Replacements in an antibody Fv against a bacterial ArsR-family transcriptional regulator

Target, the ArsR-family regulator: METQDVVRALSALAHESRLTLFRLLVARGPSGMAAGDIAKAIGVGPTAMSFHLKELDRAGLLRSWRDGRYIRYAVQVEGVRALLTYLTEDCCGGHPELCGEGWQPDRNLECVCEGEERHD

Starting Fv: VH: QVQLQQSGPRLVRPSQTLSLTCAISGDSISNEDYVWSWIRQSPSRGLEWLGRTYGFGGTENDYAVSVKSRITVNPDTSRNQFTLQLNSVTPEDTALYYCARGDYYDGADTFDYWGQGTLVTVSS VL: QSALTQPASVSGSPGQSITISCTGTSSDVGNDPVYSWYQQHPDKAPKVLLYDDSERASGVSSRFSGSKSGNTASLTISGLQAEDQADYHCSSDLNIYTTVFGGGTKLTVL

Here is the predicted structure of the unmutated complex.
């Protein structure tokens, strides 16, 4: 993922409505939501919501498909992972403090910088 | 009542920039319920959607693939109008140009108000 | 070269019903796309007739109706009248970014 692509992705997320809808779609999972239902949930008109969805889709953070008469949107997992990998790829270079706990210097592991809590 | 009034030159030479203006009355270009489009019509190609601006959004507009490298649509909120700029025109760009208001639905606009049309001829 | 295919012309006599088709391929407009229809008289801008496949725009006669089966939309004009003589255009989306029109259909009232 090139730096220019990362700047575009971060710029697309730098908006209150786009952050809110993005997190809503993360919670909904791969089946996604229709644009109209997202607009109702966020409290934004359909045309403005479609603009926001396009900004995120154009940045590679969402994917879309036709479901009958509706367009559905879901998180583009590969795009999000590429963004997070770019932001955290240097954590495994010997300074994992930004990425959190769980680093194991005795093994050749990938850096795990995403905040997933474990409950045992 | 919503009205769209077009203006601009009717003759443009090849390789120059075609520039048209659409002035809006009875609505605001910043109305978040609508999008604003340019559409052209010729005998050989019929109606051809060229692009849209949101007026209320950023500078990211949507453009038809056939003109994407040459087109710019600019909203002007202070004058309540939007413009078409089409660079490097050829005689194939000769057409009747319309502006239109769209009731946007995920890429499939419904165009409820249209300008009067401007016939633009591209010729030496 | 339109992604939406319409017949070039149709004709009918006053009082008859006629149907105009509009078909897109799945590669261009996806499956089960959403269509709009426009009427255009000579020297006039197009006027929206139907949207969302079958919803009539404000002030449009109930003689105009729409239906869709898969990727083919149909505009039906019942009780054909002389003033229905015009060009008819369908539209849909190519993707979430772009809109496309069909090639248009000239209706002649005999």
């Amino acid at each position: 993922m090139e730096t220019q692509d990362v700047v575009r992705a971060l710029s697309a997320l730098a908006h209150e409505s786009r952050l809110t809808l993005f997190r809503l779609l993360v919670a909904r999972g791969p089946s996604g939501m229709a644009a109209g239902d997202i607009a109702k949930a966020i409290g934004v008109g359909p045309t403005a919501m479609s603009f926001h969805l396009k900004e995120l889709d154009r940045a590679g953070l969402l994917r879309s498909w036709r479901d009958g008469r509706y367009i559905r949107y879901a998180v583009q997992v590969e795009g999000v992972r590429a963004l997070l990998t770019y932001l955290t790829e240097d954590c495994c270079g010997g300074h994992p403090e930004l990425c959190g706990e769980g680093w194991q210097p005795d093994r050749n592991l990938e850096c795990v910088c995403e905040g997933e809590e474990r409950h045992d | 009542q919503v009205q769209l009034q077009q203006s601009g030159p009717r003759l443009v030479r090849p390789s120059q920039t075609l520039s048209l203006t659409c002035a809006i009355s009875g609505d605001s270009i910043s109305n978040e319920d609508y999008v604003w489009s340019w559409i052209r019509q010729s005998p050989s190609r019929g109606l051809e959607w060229l692009g849209r601006t949101y007026g209320f959004g950023g500078t990211e507009n949507d453009y038809a693939v056939s003109v994407k490298s040459r087109i710019t649509v600019n909203p002007d909120t202070s004058r309540n109008q939007f413009t078409l700029q089409l660079n490097s025109v050829t005689p194939e760009d000769t057409a009747l140009y319309y502006c239109a208001r769209g009731d946007y639905y995920d890429g499939a606009d419904t165009f409820d108000y249209w300008g009067q049309g401007t016939l633009v001829t591209v010729s030496s | 070269q339109s992604a939406l295919t319409q017949p070039a012309s149709v004709s009918g006599s006053p009082g008859q019903s006629i149907t105009i088709s509009c078909t897109g391929t799945s590669s261009d407009v996806g499956n089960d796309p959403v269509y709009s229809w426009y009427q255009q008289h000579p020297d006039k801008a197009p006027k929206v007739l139907l949207y969302d496949d079958s919803e009539r725009a404000s002030g449009v006669s109930s003689r105009f109706s729409g239906s869709k089966s898969g990727n083919t939309a149909s505009l039906t004009i019942s009780g054909l009248q002389a003033e229905d003589q015009a060009d008819y255009h369908c539209s849909s989306d190519l993707n979430i970014y772009t809109t496309v029109f069909g090639g248009g259909t000239k209706l002649t009232v005999l």

Numbering is sequential along each chain, not by an antibody scheme. The site centers on a helical stretch of the target that carries T47, A48, S50 and F51, followed by the charged K54, E55, D57 and R58. The heavy chain lies along it, with heavy-chain Y54 and F56 against target F51 and heavy-chain D62 paired with target K54 and R58. The light chain meets the charged end of this stretch, the target's strand residue Y73 and its loop at G68 and R69.

All structures and outcomes here come from computation, and none from an experiment. Each round modifies the template, meaning the best design so far.

Round 1. With heavy-chain G57→R and light-chain I96→P, predicted binding is far worse than that of the template. Heavy-chain G57, in CDR-H2, only grazes target F51. Light-chain I96, in CDR-L3, rests against target D57 and Y73 and makes a backbone hydrogen bond to target K54. The variant cannot be placed reliably, so its contacts are unknown. Proline may distort the loop and arginine may crowd the interface, but their effects cannot be separated. Neither is kept.

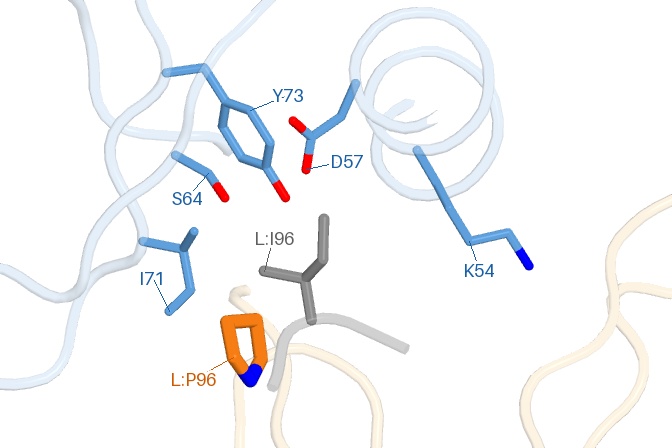
Light-chain I96→P, with the old side chain in gray, the new one in orange, and target residues including K54, D57 and Y73 in blue. The close-ups each come from a single predicted structure, whose polar contacts are dashed; some don't hold up in repeat predictions, and the text doesn't count them.

Round 2. Light-chain I96→W is likely a large setback. The isoleucine again gives up its place against target D57 and Y73, and no dependable binding geometry emerges. Tryptophan is also hydrophobic but much bulkier, which suggests that shape matters at this position. The template stands.

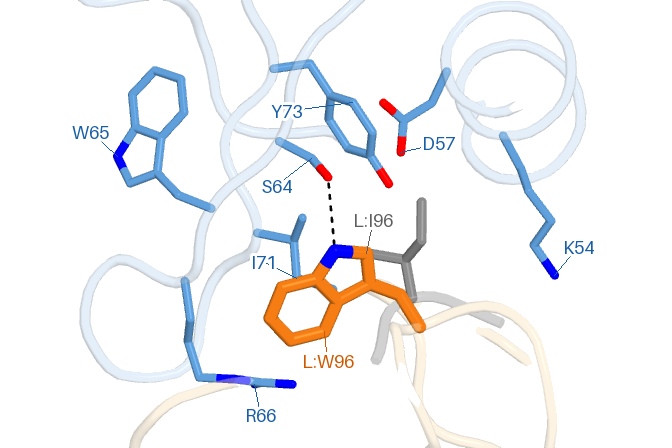
Light-chain I96→W among target residues including K54, D57, I71 and Y73.

Round 3. Under light-chain D32→Q, the interface is expected to become neither stronger nor weaker. This CDR-L1 residue trades contact with target G68 for a backbone hydrogen bond to target R66. Elsewhere, heavy-chain Y104 gains a backbone hydrogen bond to target T47, heavy-chain Y105 meets target P46, and light-chain I96 meets target I71. The added contacts bring no clear advantage, and the aspartate stays.

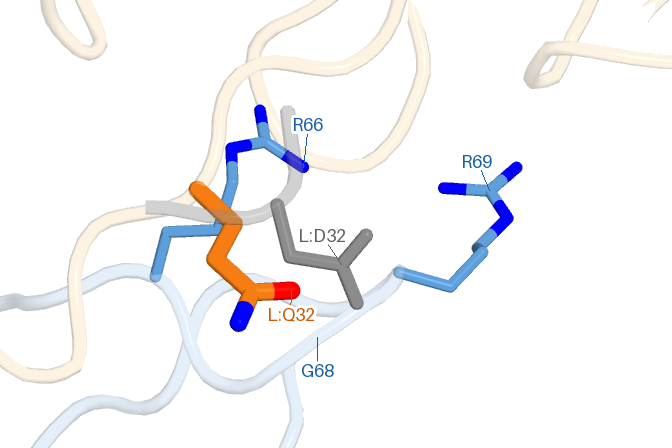
Light-chain D32→Q beside target R66, G68 and R69.

Round 4. For heavy-chain G58→A with heavy-chain D106→L, the computed effect on binding is unfavorable. Both positions are marginal in the template: the CDR-H2 glycine brushes target F51, and the CDR-H3 aspartate brushes target A35 and I71. The variant's placement is uncertain, and such light contacts do not explain the loss. Reduced loop flexibility or the removal of a negative charge could contribute. The pair is dropped.

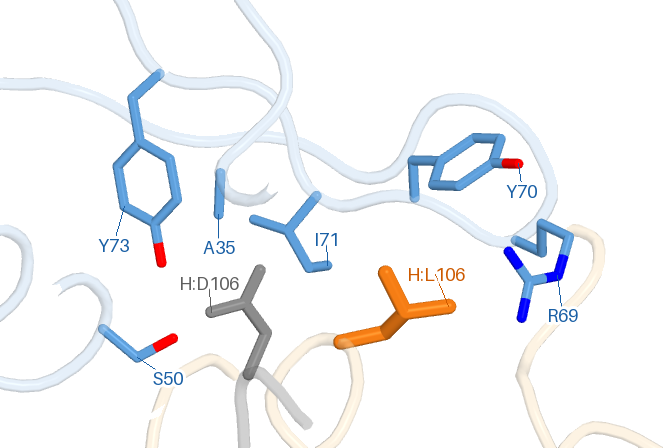
Heavy-chain D106→L, overlaid on the template's pose, near target A35, S50, I71 and Y73.

Round 5. Incorporating heavy-chain Y104→D is predicted to boost affinity greatly. The CDR-H3 tyrosine simply lies against target T47 and S50. Aspartate still touches S50, makes backbone hydrogen bonds to both residues, and forms a salt bridge with target K54. Heavy-chain Y105 also reaches target P46, and light-chain I96 reaches target I71, though both contacts appear in round 3 without benefit. The likelier explanation is that a short acidic side chain lets the loop settle against the helix while pairing with the lysine. This variant becomes the template.

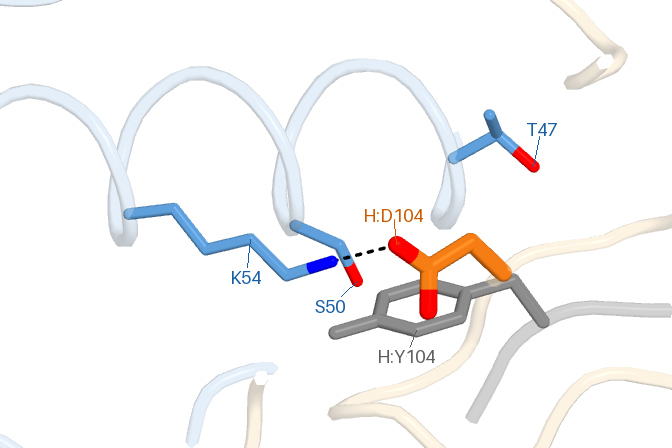
Heavy-chain Y104→D with target T47, S50 and K54.

Round 6. After heavy-chain D33→N, modelled binding is on par with that of the template. Either residue makes a backbone hydrogen bond from CDR-H1 to target T47, and heavy-chain D62 gains some packing against target K54. A backbone contact need not depend on side-chain charge, which may explain the tolerance. The template keeps its aspartate.

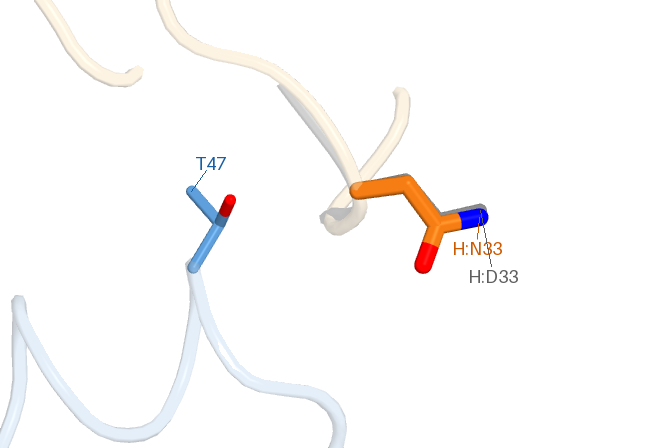
Heavy-chain D33→N next to target T47.

Round 7. Heavy-chain Y54→E is likely a major setback. In the template, this CDR-H2 tyrosine covers target T47 and F51 and hydrogen-bonds to target K54. With glutamate, the prediction finds no convincing arrangement of the complex. An acid could in principle pair with the lysine, but it probably cannot replace a ring against the phenylalanine. The tyrosine is retained.

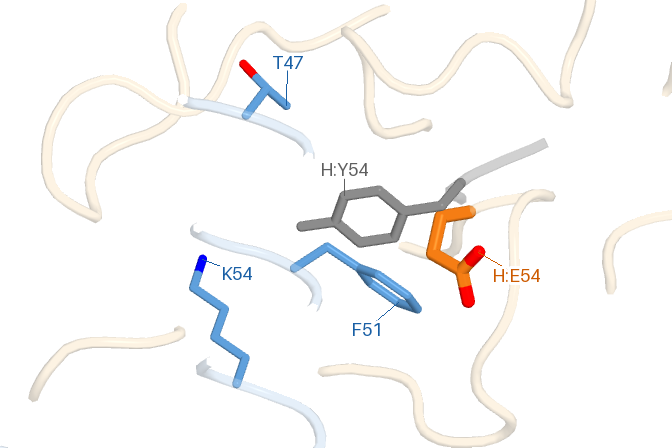
Heavy-chain Y54→E with target T47, F51 and K54.

Round 8. Under heavy-chain D104→S, the interface is predicted to weaken. Serine keeps the backbone hydrogen bond to target T47 but loses the contacts with target S50 and the salt bridge to target K54. Heavy-chain Y54 also slips off target T47. Small size alone therefore seems insufficient, pointing to a role for the carboxylate. Aspartate stays.

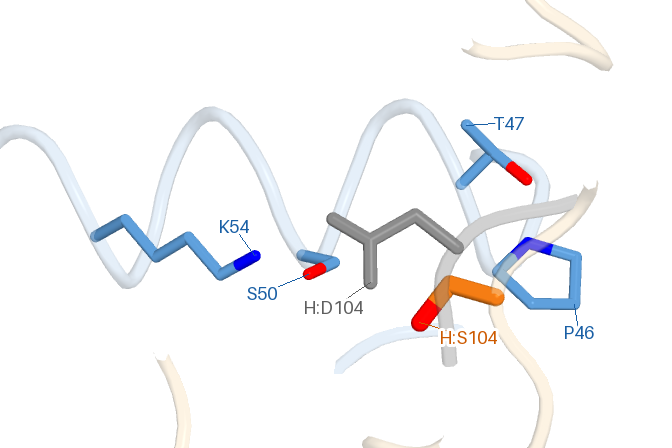
Heavy-chain D104→S with target P46, T47, S50 and K54.

Round 9. For heavy-chain Y105→R with light-chain P33→R, the computed effect on binding is favorable. Heavy-chain R105 lies against target P46, as the tyrosine does. Light-chain P33 scarcely reaches target R66, and its replacement puts a positive charge near that arginine, which would ordinarily repel. Neighboring light-chain D32 gains contact with target R69. These contacts do not clearly explain the gain, and neither replacement can take the credit alone. Both enter the template.

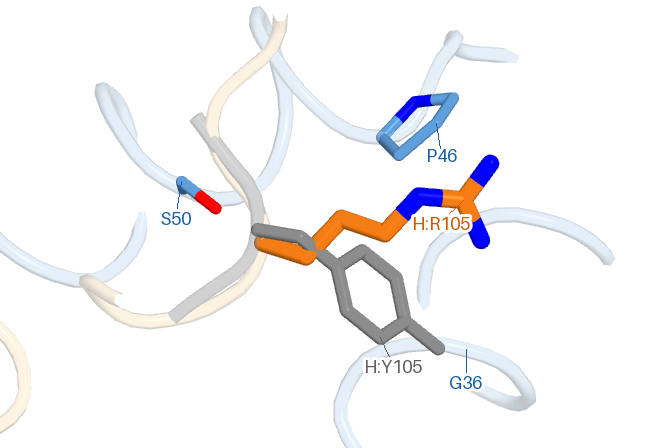
Heavy-chain Y105→R near target G36, P46 and S50.

Round 10. Incorporating heavy-chain D104→I and light-chain D93→S is expected to reduce affinity sharply. In the template, heavy-chain D104 forms a salt bridge with target K54, and light-chain D93, in CDR-L3, forms one with target R66. Neither new side chain is charged, and the variant has no trustworthy bound structure. Losing both ion pairs is a plausible cause, although the share of each is unknown. Both aspartates remain.

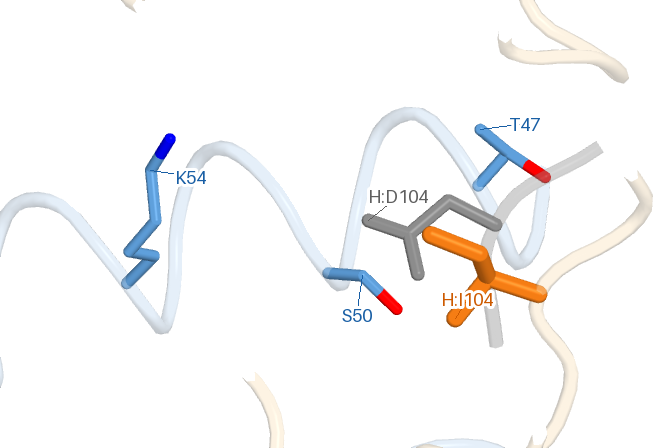
Heavy-chain D104→I with target T47, S50 and K54.

Round 11. After light-chain Y97→R, predicted binding is far worse than that of the template. The CDR-L3 tyrosine leans on target K54 and hydrogen-bonds to target D57 and the backbone of target R58. Arginine contacts K54 and R58 and forms a salt bridge with D57, but it loses the bond to R58's backbone and brings like charges together there. CDR-H3 changes too: heavy-chain D104 exchanges its backbone bond to target S50 for a side-chain one, heavy-chain D106 loses its backbone bond to that serine, and heavy-chain R105 leaves target P46. Repulsion and these shifts apparently outweigh the new salt bridge. The template is unchanged.

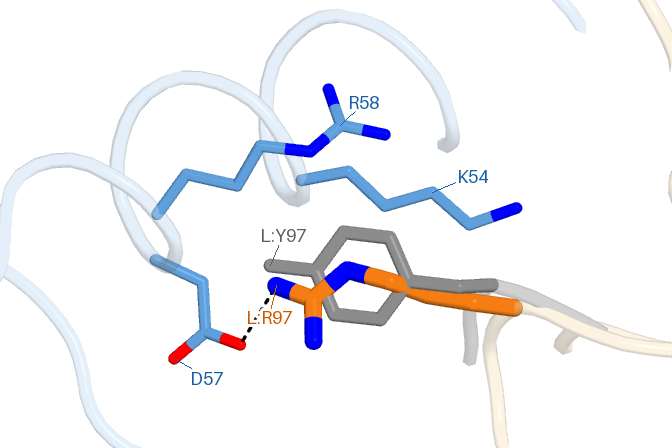
Light-chain Y97→R with target K54, D57 and R58.

Round 12. Light-chain Y97→H is likely a setback. Histidine touches target K54 and R58 and preserves the hydrogen bond to target D57, while heavy-chain E60 gains a salt bridge with target R8. Like arginine, however, histidine misses the backbone of target R58, suggesting that the reach of the tyrosine hydroxyl matters. Being mostly neutral may be why it costs less than arginine. It is not carried forward.

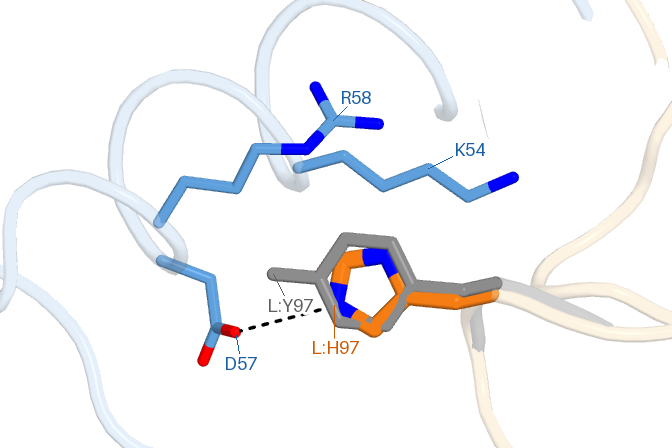
Light-chain Y97→H with target K54, D57 and R58.

Round 13. Under light-chain V34→P, the modelled interface becomes stronger. Valine sits against target R69, whereas proline hardly touches it, so the benefit seems indirect. Within the same CDR-L1, light-chain D28 gains a backbone hydrogen bond to target R66, and light-chain R33 bonds to the backbone of target R69. Farther away, heavy-chain Y54 gains packing against target K54, while heavy-chain D106 loses packing against target Y73. Proline may hold CDR-L1 in a shape that suits its neighbors. It joins the template.

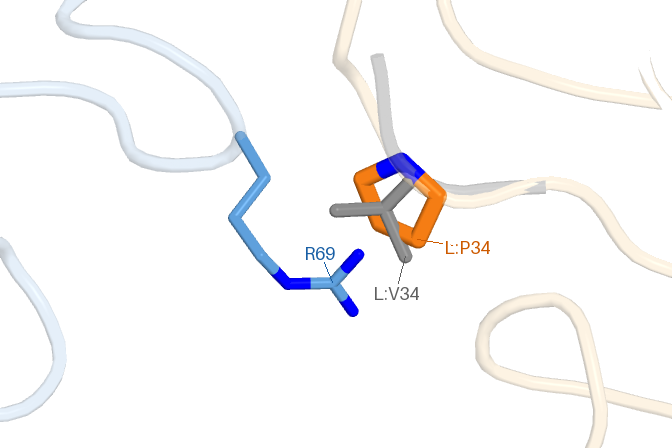
Light-chain V34→P beside target R69.

Round 14. For heavy-chain G58→I, the predicted effect on binding is unfavorable. Glycine skims target F51, but isoleucine finds no consistent partner, and heavy-chain Y54 loses its packing against target K54. CDR-H2 may need glycine's small size or flexibility here, a reading compatible with round 4. The glycine stays.

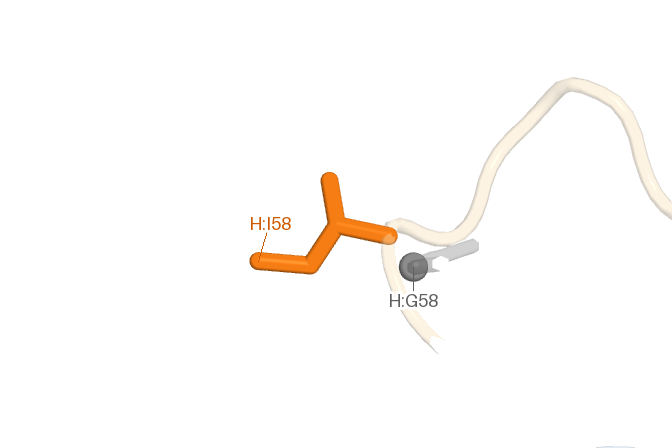
Heavy-chain G58→I, with no target residue near enough to be drawn.

The best design is the template from round 13, carrying heavy-chain Y104→D and Y105→R and light-chain P33→R and V34→P. Its interface is modelled with confidence, and its predicted binding is far better than that of the starting Fv.

Final Fv: VH: QVQLQQSGPRLVRPSQTLSLTCAISGDSISNEDYVWSWIRQSPSRGLEWLGRTYGFGGTENDYAVSVKSRITVNPDTSRNQFTLQLNSVTPEDTALYYCARGDDRDGADTFDYWGQGTLVTVSS VL: QSALTQPASVSGSPGQSITISCTGTSSDVGNDRPYSWYQQHPDKAPKVLLYDDSERASGVSSRFSGSKSGNTASLTISGLQAEDQADYHCSSDLNIYTTVFGGGTKLTVL

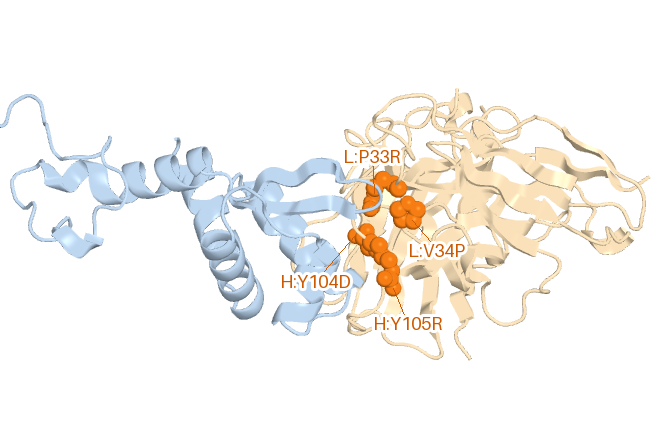
The final complex, with the target in pale blue, the binder in pale orange, and side chains that differ from the start as orange spheres.

Against this target, the predictions favor acidic side chains placed at its basic residues. The clearest case is heavy-chain D104, which pairs with target K54 while its backbone engages target T47 and S50. Heavy-chain E60 and D62 pair with target R58, light-chain D93 with target R66, and light-chain D52 and D53 with target R69, though none of these is tested alone.

They also favor tyrosines that both pack and hydrogen-bond: heavy-chain Y54 at target F51 and K54, and light-chain Y97 at target K54, D57 and R58. A medium-sized hydrophobic residue suits light-chain 96, proline suits light-chain 34, and glycine suits heavy-chain 58. Arginines at heavy-chain 105 and light-chain 33 are supported only as a pair, while heavy-chain 33 and light-chain 32 tolerate neutral amides. The predictions argue against removing the charge at heavy-chain 104, giving up either key tyrosine, adding bulk at light-chain 96 or heavy-chain 58, and placing a positive charge at light-chain 97 beside target R58.